# Tuning a minibinder against a fungal glutaredoxin domain

The target is a glutaredoxin domain-containing protein from a fungus of uncertain classification. Its binding site spans several loops and the neighbouring helices, mixing exposed rings with polar and charged side chains.

Target sequence: MSRAALDKINQLIASNAVMVFSKSYCPYCRRAKGALDDLKVAYNALELDMTNDGSDLQAALKELTGQRTVPNIFIHQKHIGGCDDLLAGITNQSVQQLLTSKST

The starting design, a 94-residue minibinder: NKMKERMLKTLEKAFEKYRLGMIKVMERLAREKEEKGEVEKYDRIYFIIDRDADKAHERLDKLKNKIEKGEATQEELKNFIEYLKIELKKAQAN

Here is the predicted structure of the unmutated complex.
Amino acid sequence: MSRAALDKINQLIASNAVMVFSKSYCPYCRRAKGALDDLKVAYNALELDMTNDGSDLQAALKELTGQRTVPNIFIHQKHIGGCDDLLAGITNQSVQQLLTSKST
Amino acid sequence: NKMKERMLKTLEKAFEKYRLGMIKVMERLAREKEEKGEVEKYDRIYFIIDRDADKAHERLDKLKNKIEKGEATQEELKNFIEYLKIELKKAQAN
Repeated sequence: MSRAALDKINQLIASNAVMVFSKSYCPYCRRAKGALDDLKVAYNALELDMTNDGSDLQAALKELTGQRTVPNIFIHQKHIGGCDDLLAGITNQSVQQLLTSKST
Repeated sequence: NKMKERMLKTLEKAFEKYRLGMIKVMERLAREKEEKGEVEKYDRIYFIIDRDADKAHERLDKLKNKIEKGEATQEELKNFIEYLKIELKKAQAN
């Protein structure tokens, strides 16, 4: 795991209210993005399969969170998890509450 | 400069074609999983395809770096493009 990869991950998480680490071919990533679009939630996404250091970044995410898989989602720096975690959090309103509690 | 730019453009076009094909395969498999409900089977297929795609991306990054350094050959580019075609066919066979 490279220090540069960990620094990049932390910078992206810190600078984006909603951050999605993604792969372009992943149907679960598309579903998660669709759910965020439906909520009118702005997010940033990084496609790990389209960056030169994608494997290093994915390893850094596993080190940071214990999660190797995509989508790997953060809201106000809190690790939400994957697609199922996001959808469950939308259903029970915890995602919406998290989004509004940080804005102030 | 122009040789590197042409090789990079060729590589990007080939990988985009591979990526679009993989999107179609994964969308088909997701629909089949929903229709048939064989969750363990489809999760295993997804896992295998995803791991193979990670390897393809790692090889892409390495070749891209070699091209940028002026160290890649046309034969290496052709071999990688053929490898991508084979990998997509393997995924489509699921």

The binder meets the site with its first two helices. Each trial makes one or two swaps in the binder and is compared with the running best. All structures and outcomes here are computed predictions, unverified by experiment.

## The target's tyrosines and neighbouring loops

Q: Do Y46M and F47D, both in helix 2, make this a weaker binder?

A: No, it is predicted to be far stronger, and becomes the running best. Binder Y46 rests against target C26 and Y28, while methionine keeps only Y28. Position 47 has no steady contact before or after. Elsewhere, binder M22 gains contact with target Y25, and binder E34 forms a salt bridge with target R31. A slimmer residue at 46 may let the helices settle better, but neither swap is tested alone.

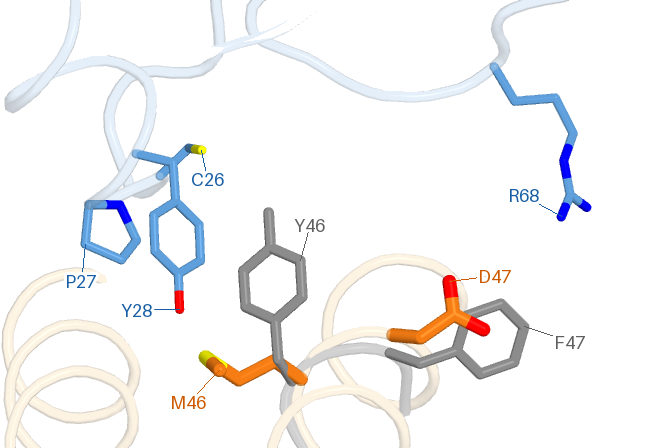
Y46M and F47D near target C26, P27, Y28 and R68, with old side chains in gray, new ones in orange and target residues in blue. Only one of the repeated predictions is pictured each time, with dashes for its possible hydrogen bonds; the text counts only contacts that most of the models share.

Q: Would F15R, in helix 1, hurt the binder's grip?

A: No, it improves the modelled grip and is carried forward. Phenylalanine only grazes target D49, whereas arginine lies against target M50, although binder I23 loses contact with target S24. Arginine's reach and positive charge may suit this partly acidic loop.

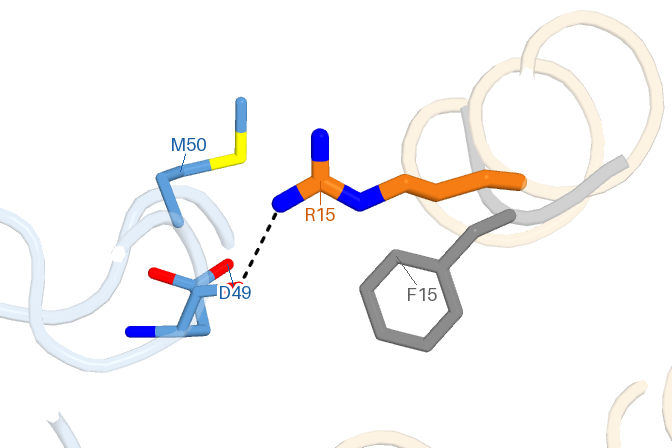
F15R beside target D49 and M50.

Q: Is there any binding benefit from M46L with H57Y, in helix 2?

A: None. The pair is a predicted liability and is dropped. Leucine keeps methionine's contact with target Y28. Tyrosine keeps histidine's contact with target D49 and adds target Y25, while binder E27 gains packing against target R30. These added contacts do not explain the decline.

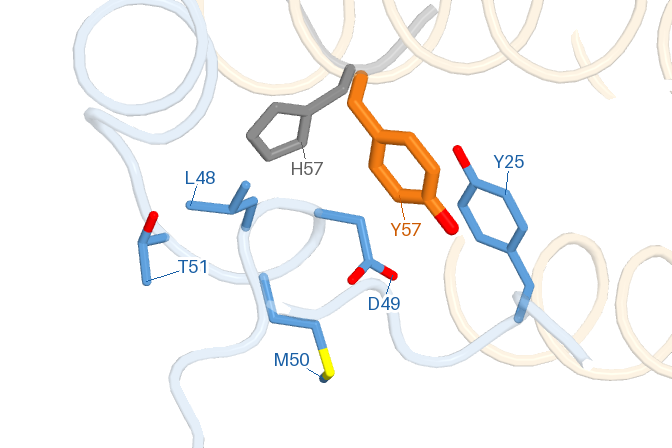
H57Y among target Y25, L48, D49, M50 and T51.

Q: What is the expected affinity change for M26E, in helix 1?

A: A large predicted decrease, so methionine stays. It sits against target P27, and glutamate touches both that proline and target Y25. The likely cost is placing a charge against largely nonpolar rings, where it sheds water without gaining a partner.

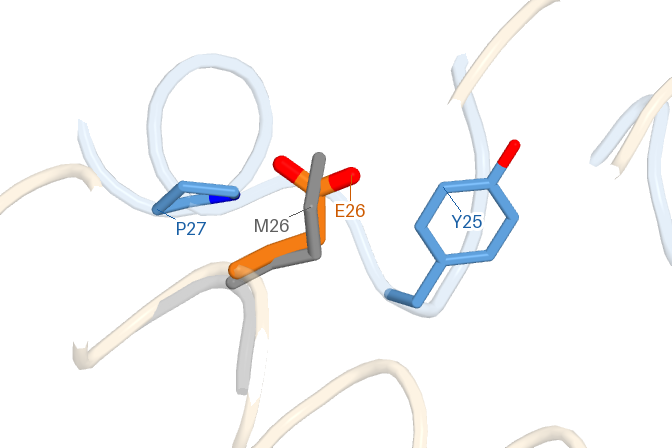
M26E beside target Y25 and P27.

Q: Would M22Y with K33M, both in helix 1, be a step backward?

A: Yes, computed binding worsens greatly, and neither is kept. Position 22 still touches target Y25, but position 33 trades its hydrogen bond to target Y28 for simple packing. Binder R51 also loses contact with target R68. The bulkier ring, the missing bond or both could be responsible.

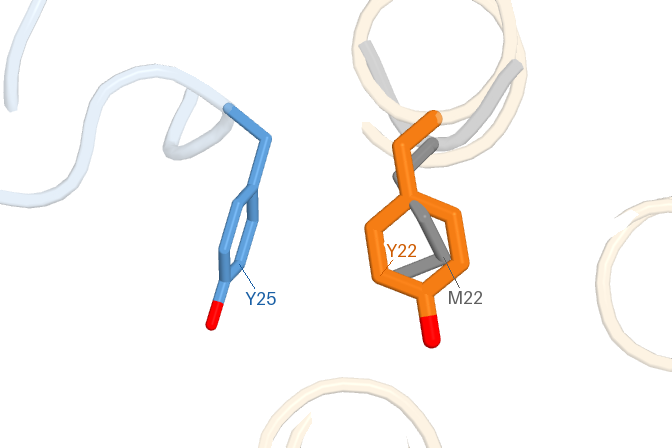
M22Y beside target Y25.

## Across the two binding helices

Q: Suppose someone swaps in E27D in helix 1 and D61V in helix 2. Is that an upgrade?

A: Yes, a predicted upgrade, and the new running best. The shorter acid at 27 keeps the salt bridge to target R30 but no longer leans on target P27. Binder D61 only brushes target T51 and N52, while valine nestles against the latter. That closer fit may help, though the two effects cannot be separated.

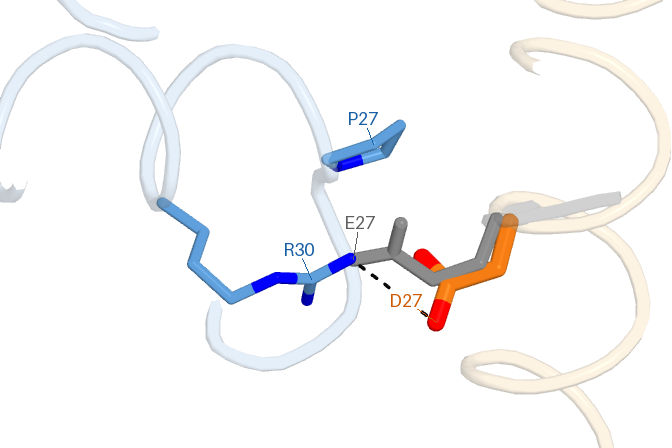
E27D beside target P27 and R30.

Q: Does M46L on its own make for a weaker binder?

A: Not weaker, just about equivalent in the prediction, so methionine stays. Both side chains rest on target Y28, and binder M26 picks up contact with target Y25. This points to H57Y as the likelier problem in the earlier pair, although the running best has changed since then.

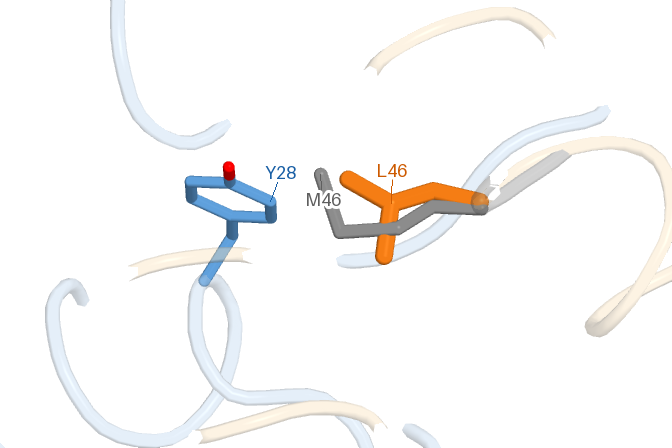
M46L beside target Y28.

Q: Would R19W in helix 1, with D50E in helix 2, hurt the grip?

A: Yes, predicted binding weakens sharply, and the pair is dropped. Binder D50 forms salt bridges with target K23 and R68 and a hydrogen bond with target Y25. Glutamate keeps only the K23 bridge, suggesting that length matters as well as charge.

Position 19 moves from target M50 to target S24, where tryptophan packs and makes a hydrogen bond. Binder M26 gains contact with target Y25, while binder K64 loses its hydrogen bond to target N52. Either swap could contribute to the decline.

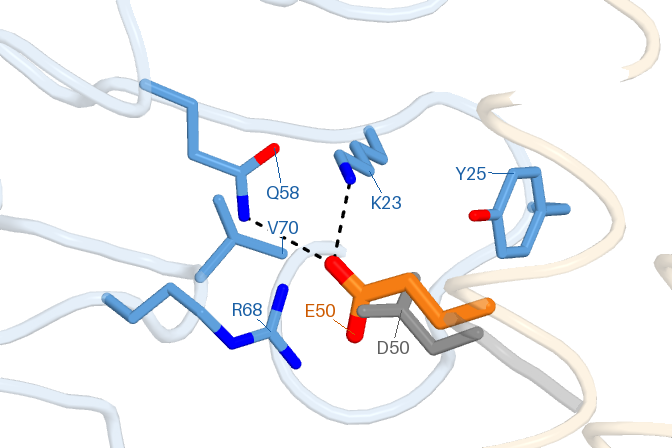
D50E among target K23, Y25, Q58, R68 and V70.

Q: Does R51D, in helix 2, bring any binding benefit?

A: No predicted benefit and no harm, so the running best stands. Binder R51 touches target R68, putting two positive charges close together, and aspartate replaces this with a salt bridge. The contacts look better, yet do not explain the tie. Perhaps nearby binder acids already satisfy that target arginine.

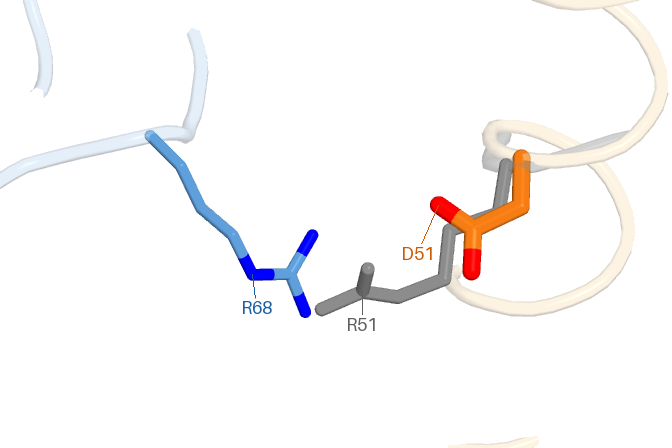
R51D beside target R68.

## Away from the contact surface

Q: What affinity change is expected from Y18F in helix 1 with Q92R in helix 3?

A: None to speak of is predicted, and neither is kept. Neither position makes lasting contact with the target before or after, which fits the result.

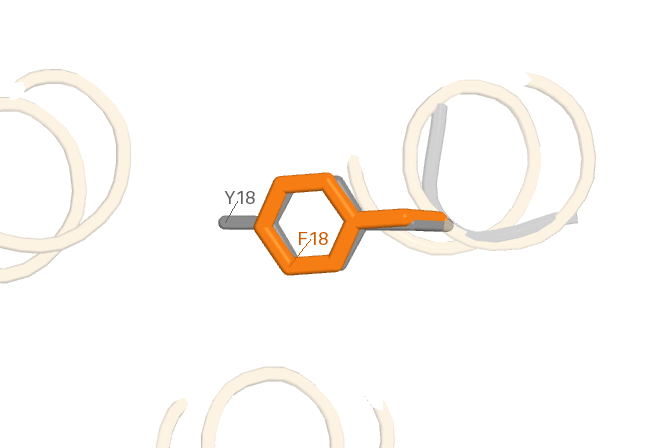
Y18F, with no target residue close enough to draw.

Q: Would T10I, in helix 1, be a step backward?

A: No, modelled binding more or less stands still, and threonine stays. Neither side chain engages the target, so the lost hydroxyl probably matters little to the interface.

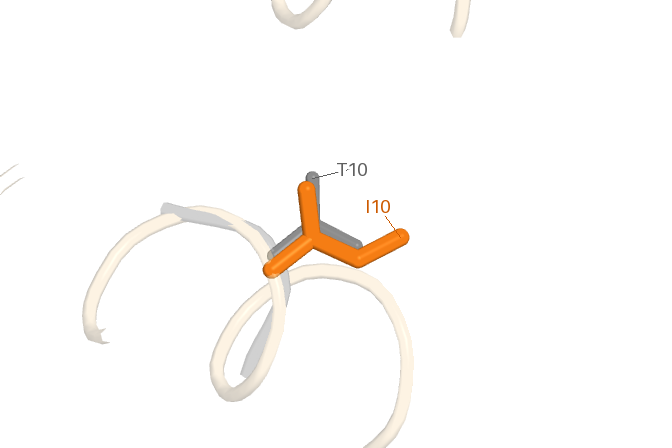
T10I, with no target residue close enough to draw.

## Along the target's loops

Q: Suppose D54H and V61E go into helix 2. Would that be an upgrade?

A: No, a predicted downgrade, and both are set aside. Binder D54 pairs with target K23 and R68. Histidine instead touches target S55 and Q58, hydrogen bonding to the latter. Glutamate at 61 keeps contact with target N52 and adds hydrogen bonds to target S55 and the backbone of target G54.

Elsewhere, binder R19 gains a hydrogen bond to target S24, and binder E58 loses one to target S55. The new bonds may be too little to repay the lost salt bridges.

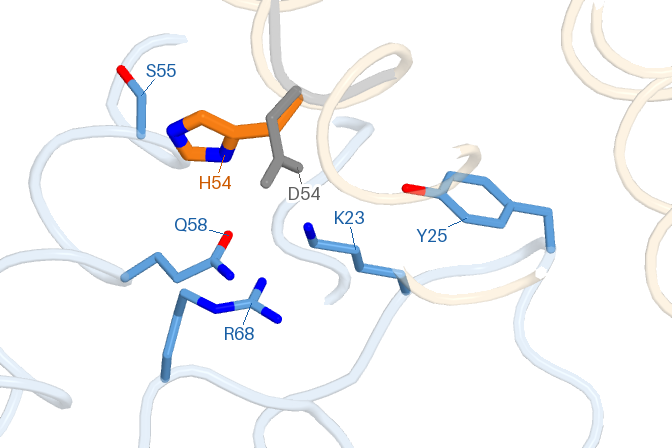
D54H among target K23, Y25, S55, Q58 and R68.

Q: Do R15E in helix 1 and D50N in helix 2 weaken the binder?

A: Yes, it is predicted to be weaker, so neither is kept. Position 15, by now only skimming target M50, skims target D49 instead. Asparagine at 50 loses the bridges to target K23 and R68, and the hydrogen bond to target Y25 fades to a faint touch. Binder D47 also loses the bridge to target R68 that it makes in the running best, while binder R19 gains contact with target S24. Losing the charge at 50 is a plausible cause, though the reversal at 15 may contribute.

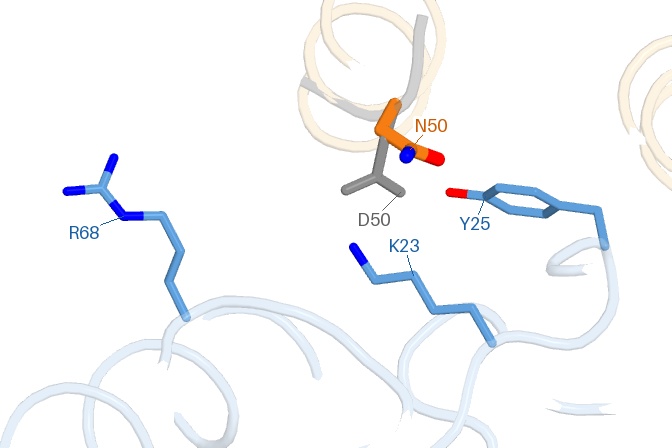
D50N beside target K23, Y25 and R68.

Q: Would R19L with D54Q hurt the binder's hold?

A: Yes, the computed hold weakens, and the running best stands. Position 19 leaves target M50 for target S24 and Y25. Glutamine at 54 makes only glancing contacts in place of the bridges to target K23 and R68, and binder K64 loses its hydrogen bond to target N52. This again suggests a need for an acid at 54, without isolating it.

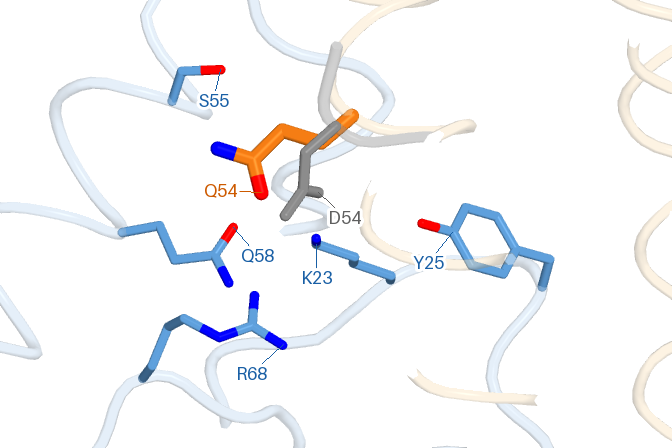
D54Q among target K23, Y25, S55, Q58 and R68.

Q: Any binding benefit from M46F with V61L?

A: None. They are a modelled liability and are left out. Position 46 still meets target Y28 and position 61 still meets target N52, but binder K33 and K64 lose their respective hydrogen bonds to those residues. The bulkier side chains may nudge these partners apart.

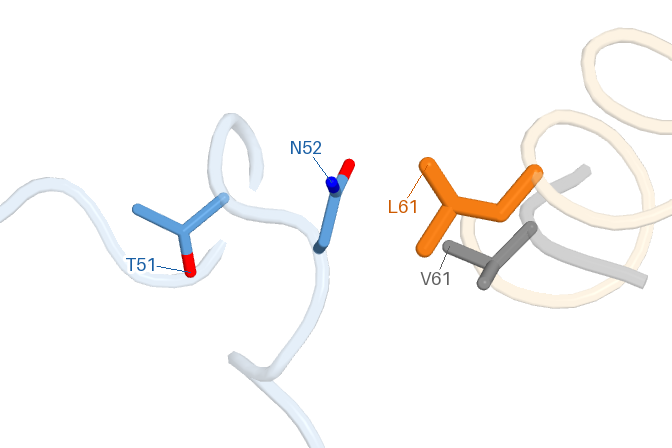
V61L beside target T51 and N52.

Q: What is the expected affinity change for R19S with M22S, in helix 1?

A: A large predicted decrease, and neither is kept. Binder R19 and M22 lie against target M50 and Y25, respectively. With two serines, the binder cannot be placed reliably, so its new contacts are unknown. Serine may be too small to supply the same packing.

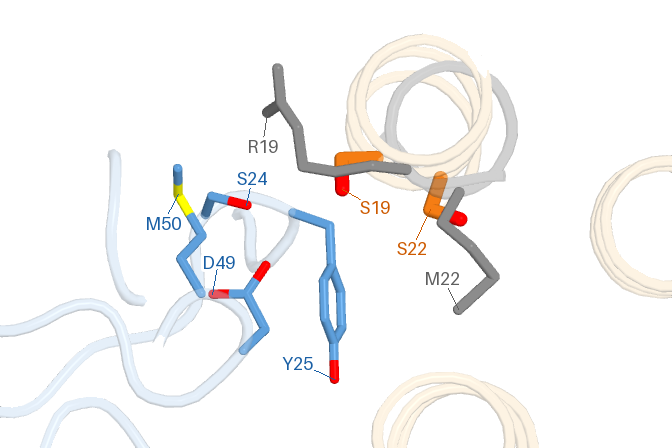
R19S and M22S near target S24, Y25, D49 and M50.

## The whole interface

The overall best carries F15R, E27D, Y46M, F47D and D61V. It is predicted to bind far better than the start, with a confidently modelled interface.

Final sequence: NKMKERMLKTLEKAREKYRLGMIKVMDRLAREKEEKGEVEKYDRIMDIIDRDADKAHERLVKLKNKIEKGEATQEELKNFIEYLKIELKKAQAN

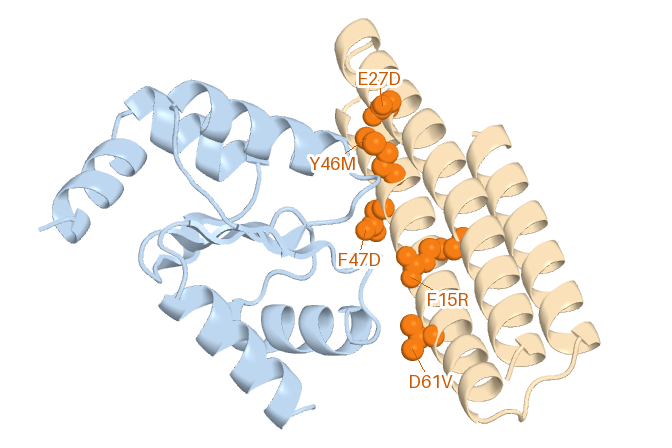
The final complex, with the target in pale blue, the binder in pale orange and side chains that differ from the start as orange spheres.

## What this target wants from a binder

The predictions favor nonpolar side chains over the target's rings: binder M22, I23 and A53 on target Y25, binder M26 and A30 on target P27, and methionine or leucine at binder position 46 on target Y28.

They also favor aspartates at binder positions 50 and 54, each bridging target K23 and R68, with binder D47 joining in on the arginine. Binder D27 and E34 pair with target R30 and R31. Along the neighbouring loop, binder R19, H57 and V61 fit against target M50, D49 and N52, while binder K33, H57, E58 and K64 supply hydrogen bonds across the site.

The clearest thing to avoid is an acid at binder position 26. With less certainty, because the swaps come in pairs, the predictions disfavor lengthening or neutralizing binder D50, replacing D54, putting larger rings at 22, 46 or 57, and trimming 19 and 22 to serine. Extra contacts alone do not ensure better predicted binding.